# Mutating an antibody Fv against a bacterial DUF1508 domain-containing protein

Target, a bacterial DUF1508 domain-containing protein: MFNFQFFLISKPIISIMGKFVISTRKNGEVQFNLKAGNGEVILASEGYSAKTSALNGIESVRKNASDDNRYERKESKNGKFMFNLKASNGQVIGTSELYESASGRDKGIESVKRNAPDATIDDQTA

Starting Fv, numbered sequentially along each chain: VH: QVQLVQSGAEVKKPGSSVKVSCKASGGTLLFDRVSWVRQAPGQGLEYLGWIYFFSGNTKYNEKFKGRVTITADKSTSTAYMELSSLRSEDTAVYYCAREEMYYLSGESPEDYWGQGTMVTVSS VL: DVVMTQSPLSLPVTLGQPASISCRSSQSLVGDYDSPALYWFQQRPGQSPRRLIYKVSNRDSGVPDRFSGSGSGTDFTLKISRVEAEDVGVYYCMQSYYGRFTFGQGTKLEIK

The predicted pose of the binder on its target:
């Protein structure tokens, strides 16, 4: 379940690290989120049955994030904007939040491209 | 504590290749990114490329793309850097460095460097 | 290619006094909401480099709190609040831009 809010968030000049956060859902599935430096989730995974599968998903994001052809740009029924990131086999490996504009969505795509290569993995499953 | 131990110094002729190894001792590199950096005598640091051990994903400095190959052997926790078509200006100390890319919440990352490998290219 | 320019290249400092090293990138590393991938390294005489600061302002494990990093956009700073004899060496900034690393030229810190 993805519940995205859009806000204008004022943040300090001091940078917050972009990172993958691995967590456990209530049903026991493991999920990762890629967070940008402002703490916003810019890409969310599906649930996985095992942590190793989530780690493989993270590496798939790192591998595919630089290729603009892997991004599927979409509009929702409510006229909002989103994207999916796909692996080379067409599998969706991450889904964006909802954006109020195509420009905002495109900035989100660039944020994934910038953050994924260097983002660390913060394991919160323990 | 993980230590990085590099292969020994090498003297090479122009046009040949060198392959430097970087082995983790006391741990694994599985969840790490290993970077290769060189330093010519009296000069600054110059980045060559990196590899993620888990996936094998690499990125190279465009200056060296085509001459540099970085690989990893997960079973031995060893990274390799091979530089081909050596020139006298490739004379440098070559360092490997690990970056922790995975940690439990609340931990601080560590950065470890190998001891360096002197590669001398001369006729 | 992003070019990283350090200032000054040579920094003589009196023991116990503060030091400040500037690093400027040729283009903005991130937008308003992203953290820049900017790092600071120290290389003491005759030793391998070590990372001091990752992601602009975060100290690596075991790095004394007299070292601090700051900055945004194209301008970044490493400060040493009180220079000690062990701080002698060359300091490098490094940035990542879409996973591509580049170093500054280095700043040689010496005790006057």

All structures and outcomes here were computed by structure prediction, and no binding was measured.

## Heavy-chain S105T with light-chain S57N and F101Y

The candidate carrying S105T, S57N and F101Y came out far behind the starting design in the prediction. Heavy-chain Ser105 had hydrogen-bonded backbone to backbone with target Asp123, light-chain Phe101 had grazed target Asp118, and light-chain Ser57 had no lasting contact. The mutant could not be placed reliably, which these modest contacts do not explain.

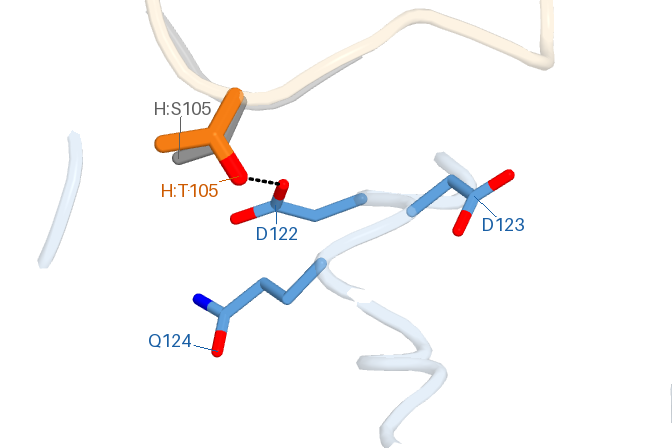
Heavy-chain S105T, with the old side chain gray, the new one orange, and target Asp122, Asp123 and Gln124 blue. In every panel, a dashed line is a polar contact in that particular model; a bond that most other predictions lack is treated as absent in the text.

## Heavy-chain R33K, F54A and Y102L

With R33K, F54A and Y102L, the Fv was expected to be a much weaker binder, and its placement was uncertain. Heavy-chain Arg33 had salt-bridged target Asp118 and hydrogen-bonded the Pro117 backbone. Heavy-chain Phe54 had rested on target Asn56 and Glu59, while heavy-chain Tyr102 hydrogen-bonded target Asp123. Lysine lacks arginine's branched hydrogen-bonding tip, and the other mutations remove aromatic rings, so any could have contributed.

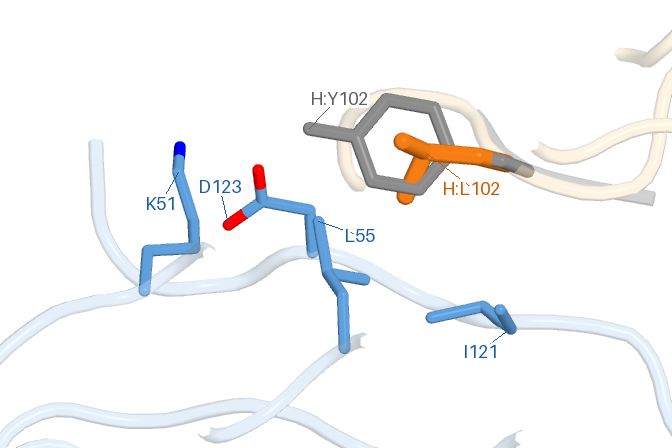
Heavy-chain Y102L beside target Leu55, Ile121 and Asp123.

## Heavy-chain M101F with light-chain D32Y and N58S

M101F, D32Y and N58S together were far inferior by the score and gave no dependable complex. Heavy-chain Met101 had lain against target Asp118 and Thr120, pairing its backbone with Ile121, and a rigid ring may fit poorly there. The light-chain positions had made little or no contact.

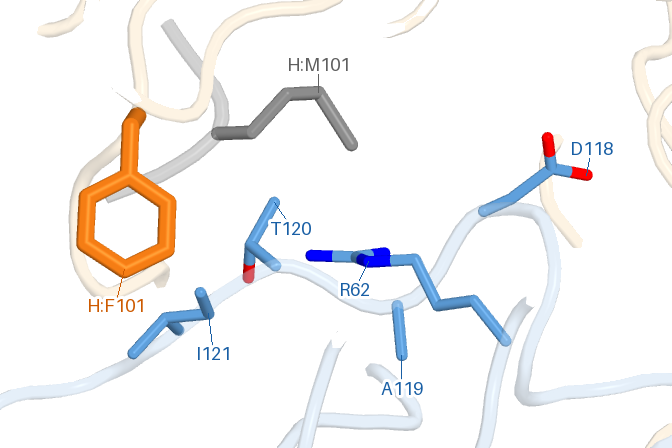
Heavy-chain M101F overlaid on the earlier pose, near target Asp118, Thr120 and Ile121.

## Light-chain D34G and S35N

The prediction put D34G with S35N far behind. Light-chain Asp34 had salt-bridged target Arg114 and hydrogen-bonded Ser111 and Asn115, while light-chain Ser35 bonded to the backbone of target Ile16. Neither replacement held a contact. Light-chain Asp32 picked up target Ala36 and Ser111, apparently too little to compensate.

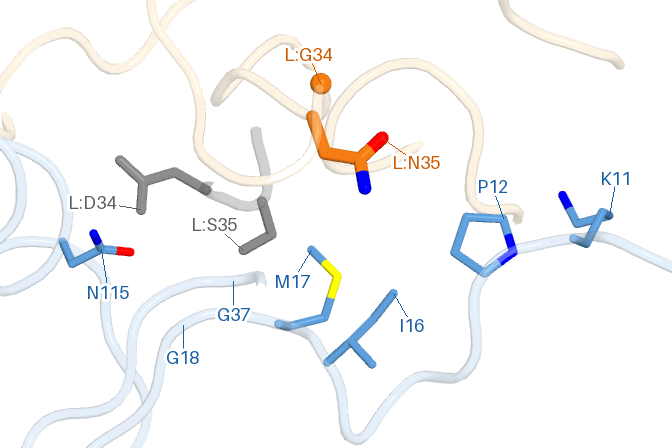
Light-chain D34G and S35N near target Ile16, Met17, Gly37 and Asn115.

## Heavy-chain Y103W with light-chain S35D and V56L

Much weaker binding was expected from Y103W, S35D and V56L, which yielded no trustworthy arrangement. Heavy-chain Tyr103 had hydrogen-bonded target Thr120, light-chain Ser35 had touched target Ile16 and Met17, and light-chain Val56 had no consistent partner. Tryptophan's bulk or a charge beside hydrophobic residues might be responsible.

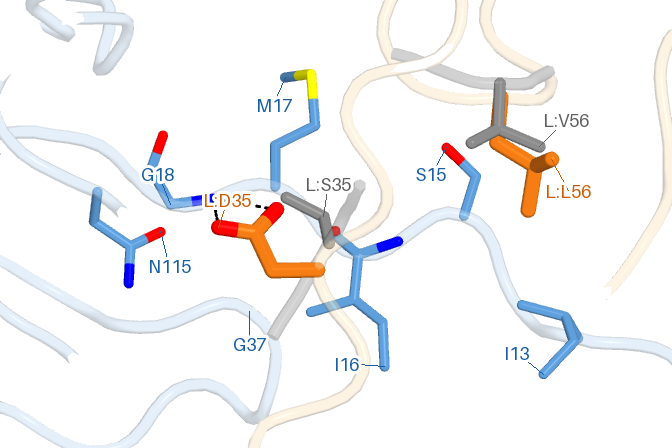
Light-chain S35D and V56L with target Ser15, Ile16 and Met17.

## Heavy-chain N57Q with light-chain P36N and S96M

The N57Q, P36N and S96M candidate was inferior by the score. Heavy-chain Asn57 had leaned on target Lys63, which glutamine only brushed, and light-chain Asn36 scarcely reached target Ile16. Light-chain Met96, lacking serine's hydroxyl, lost the hydrogen bond to target Asp118, plausibly adding to the cost.

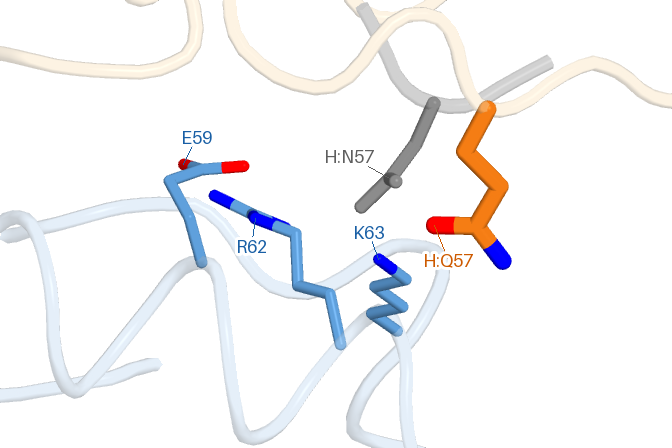
Heavy-chain N57Q beside target Glu59, Arg62 and Lys63.

## Heavy-chain F31L and N57F

F31L with N57F came out ahead in the prediction, replacing the start as the best design so far. Heavy-chain Phe57 covered target Arg62 as well as Lys63, whereas heavy-chain Leu31 kept only faint contact with target Leu55. A ring can lie along the long side chains of arginine and lysine, perhaps better than an amide does, though neither mutation was tested alone.

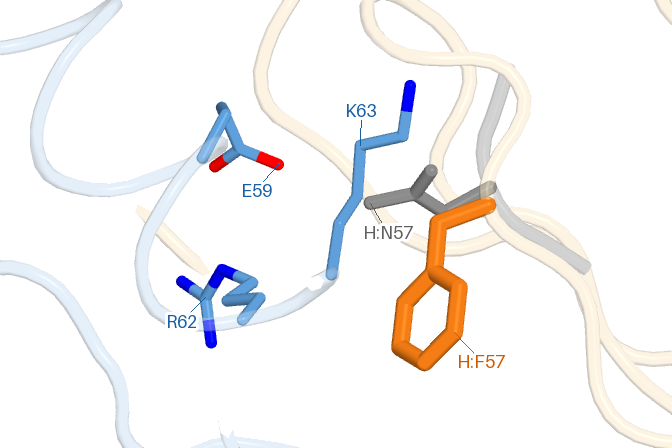
Heavy-chain N57F beside target Glu59, Arg62 and Lys63.

## Heavy-chain R33Y and Y103W

Adding R33Y and Y103W left the candidate far behind in the prediction, with no reliable placement. Tyrosine could not reproduce the salt bridge from heavy-chain Arg33 to target Asp118. Tryptophan may also have disturbed the backbone pairing of heavy-chain Tyr103 with target Ile121 and Asp123.

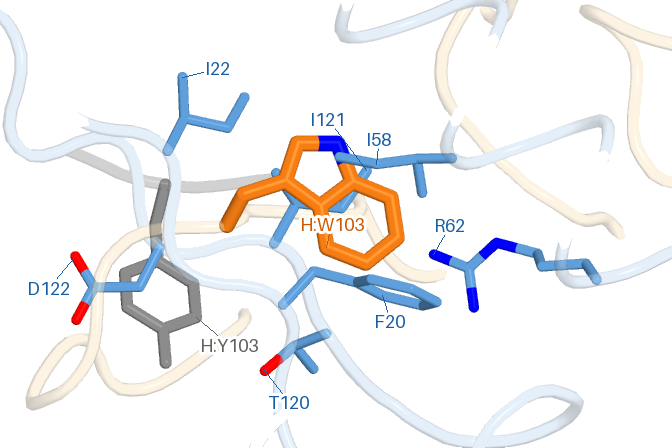
Heavy-chain Y103W overlaid on the earlier pose, near target Thr120, Ile121 and Asp122.

## Heavy-chain Y52L with light-chain Y98D

Y52L with Y98D was expected to bind much more weakly, and its position was unresolved. Heavy-chain Tyr52 had hydrogen-bonded target Arg62 and the Pro117 backbone, which leucine's side chain cannot do. Light-chain Tyr98 had bonded to target Glu110, which an aspartate might repel.

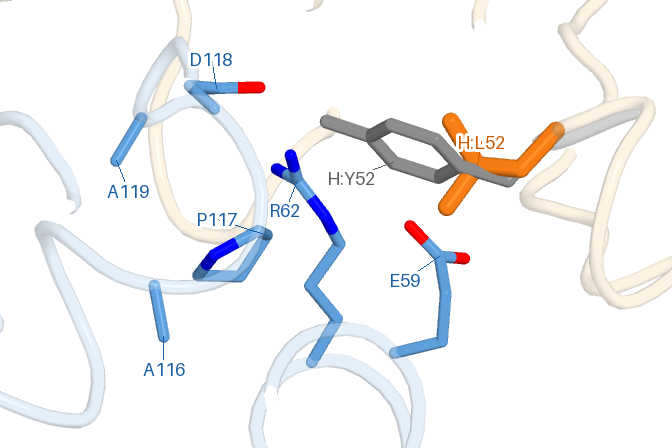
Heavy-chain Y52L near target Arg62, Pro117 and Asp118.

## Heavy-chain Y52W and S105G

By the score, Y52W with S105G was inferior. Heavy-chain Trp52 still bonded to the backbone of target Pro117 and lay against Arg62, but lost the Arg62 hydrogen bond, probably because it lacks a hydroxyl acceptor. Flexible heavy-chain Gly105 gave up backbone pairing with target Asp123.

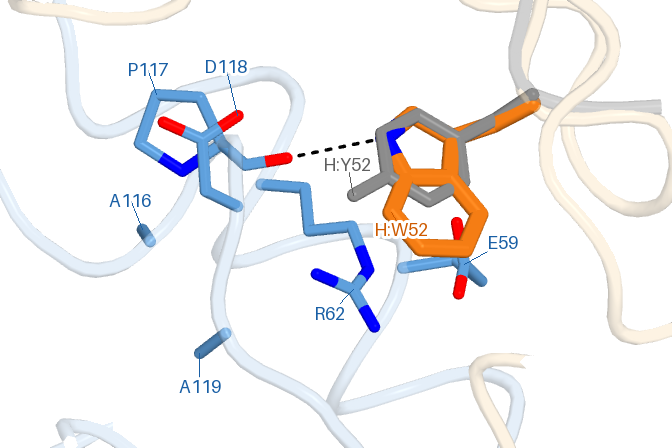
Heavy-chain Y52W near target Glu59, Arg62 and Pro117.

## Heavy-chain R33V with light-chain S35I

R33V with S35I fell far behind in the prediction, without a credible complex. Valine removed the charge facing target Asp118, and isoleucine replaced a serine bonded to the backbone of target Ile16. Hydrophobic side chains may suit neither polar role.

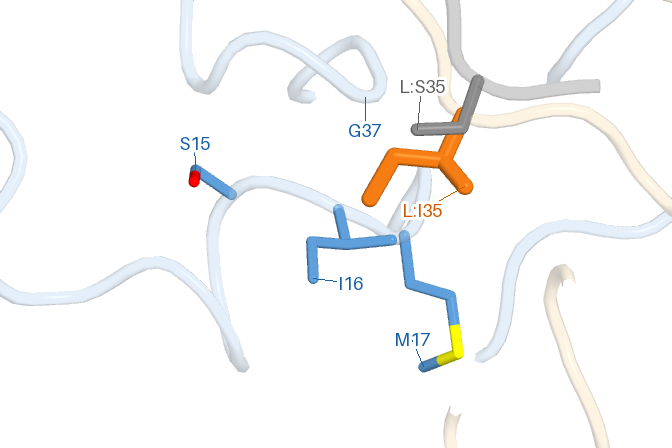
Light-chain S35I overlaid on the earlier pose, near target Ile16 and Met17.

## Heavy-chain R33N, Y102W and S105N

The combination of R33N, Y102W and S105N was far inferior by the score, and its orientation was uncertain. Neutral asparagine could not salt-bridge target Asp118. Heavy-chain Tyr102 and Ser105 had both bonded to target Asp123, so that attachment may have suffered too.

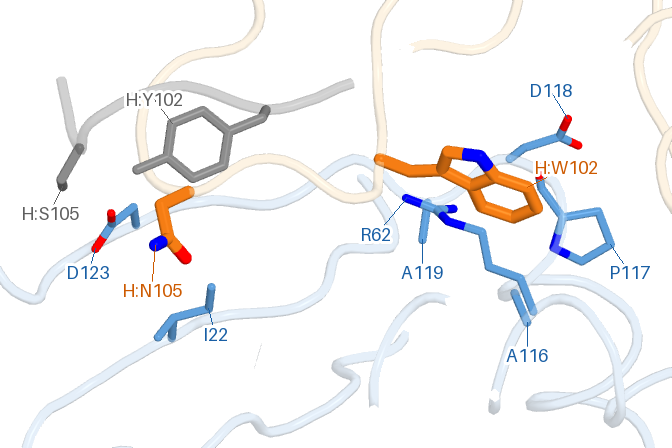
Heavy-chain Y102W and S105N overlaid on the earlier pose, with target Arg62, Asp118 and Asp123.

## Heavy-chain Y103E with light-chain V30D

Y103E with V30D was expected to be a stronger binder, and both mutations were carried forward. Light-chain Asp30 made a backbone hydrogen bond to target Arg114, where valine had no stable contact, and its negative charge may suit that neighbor. Heavy-chain Glu103 kept bonds to target Thr120 and Ile121 but sat near the like-charged Asp122, so it need not have helped.

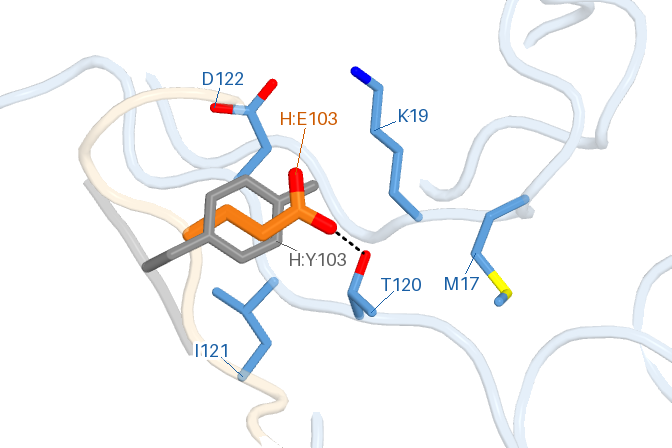
Heavy-chain Y103E near target Lys19, Thr120, Ile121 and Asp122.

## Heavy-chain L31I with light-chain D32G

The prediction placed L31I with D32G far behind the best design so far. Heavy-chain Ile31, like leucine, only skimmed target Leu55. Light-chain Asp32 had by now formed a salt bridge with target Lys107, and its loss seems the likelier cause.

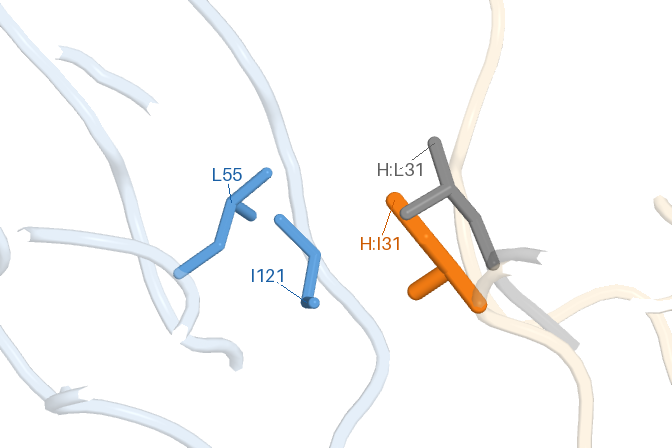
Heavy-chain L31I beside target Leu55 and Ile121.

## Light-chain Y33R and D34G

Weaker binding was expected with Y33R and D34G. Light-chain Tyr33 had nestled among target Ala36, Asn38, Lys107 and Ser111, while light-chain Asp34 hydrogen-bonded target Gly37, Ser111 and Asn115. Both replacements made only glancing contact, and the neighboring salt bridge to target Lys107 disappeared, suggesting that the loop had loosened.

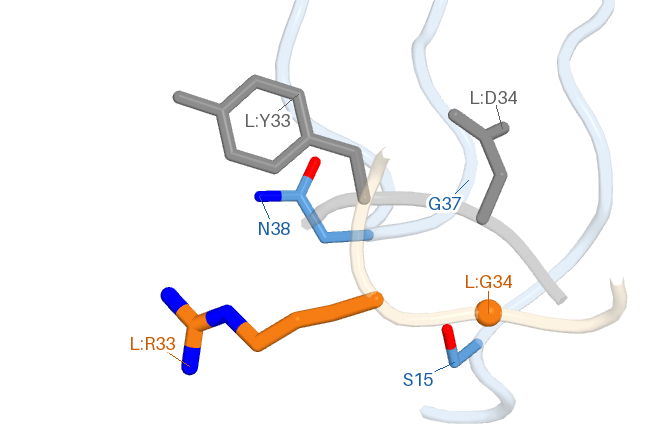
Light-chain Y33R and D34G near target Gly37 and Asn38, with the old binder overlaid on the new pose.

## Heavy-chain F53P, S108P and D111A

The F53P, S108P and D111A candidate was superior by the score and became the best design so far. None of these positions consistently touched the target before or after, so contacts do not explain the gain. The prolines may have stiffened their loops.

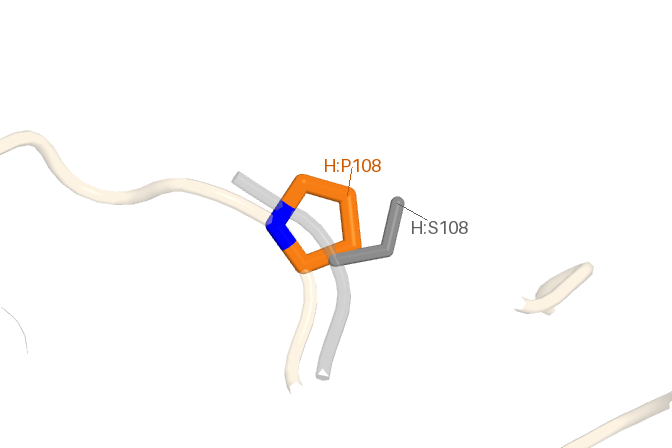
Heavy-chain S108P, with no target residue near enough to draw.

## Heavy-chain Y52H and F54Y with light-chain Y98F

Y52H, F54Y and Y98F came out far behind in the prediction, with no reliable geometry. Heavy-chain His52 may be too short to bridge target Arg62 and Pro117, and heavy-chain Tyr54 added a hydroxyl to a ring that had met target Leu55, Asn56 and Glu59. Light-chain Phe98 lacked the hydroxyl for bonding to target Glu110.

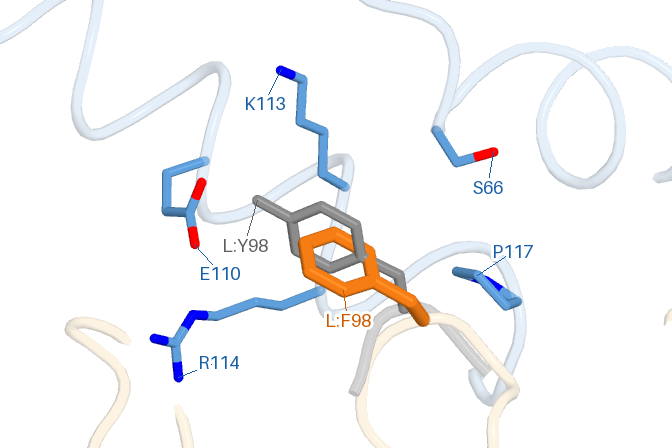
Light-chain Y98F overlaid on the earlier pose, near target Glu110, Lys113 and Arg114.

## What the predictions favor

The overall best design carried heavy-chain F31L, F53P, N57F, Y103E, S108P and D111A with light-chain V30D. It came out far ahead of the start, with a confidently predicted interface.

Its sequence: VH: QVQLVQSGAEVKKPGSSVKVSCKASGGTLLLDRVSWVRQAPGQGLEYLGWIYPFSGFTKYNEKFKGRVTITADKSTSTAYMELSSLRSEDTAVYYCAREEMYELSGEPPEAYWGQGTMVTVSS VL: DVVMTQSPLSLPVTLGQPASISCRSSQSLDGDYDSPALYWFQQRPGQSPRRLIYKVSNRDSGVPDRFSGSGSGTDFTLKISRVEAEDVGVYYCMQSYYGRFTFGQGTKLEIK

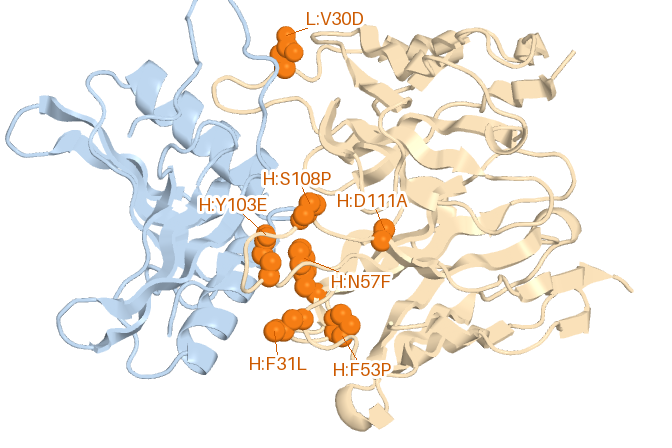
The whole final complex, with the target pale blue, the binder pale orange and mutated side chains as orange spheres.

On the heavy chain, the predictions favor a positive Arg33 facing target Asp118, a hydroxyl-bearing Tyr52 between target Arg62 and Pro117, and aromatic Phe54 and Phe57 along the target helix from Leu55 to Lys63. Heavy-chain residues 101 and 103 pair with a target strand through their backbones, which may be why position 103 accepted glutamate as well as tyrosine. Between them, heavy-chain Tyr102 bonds to target Asp123.

On the light chain, they favor aspartates at 30, 32 and 34 near target Arg114, Lys107 and Asn115, respectively. They also favor Tyr33 against the target's Asn38 loop, and hydroxyls on light-chain Ser96 and Tyr98 for target Asp118 and Glu110.

The predictions argue against replacing heavy-chain Arg33 or Tyr52, enlarging heavy-chain residues 101 to 103, or trading light-chain Asp32 or Asp34 for glycine. Every candidate combined mutations, so these preferences for single positions remain inferences.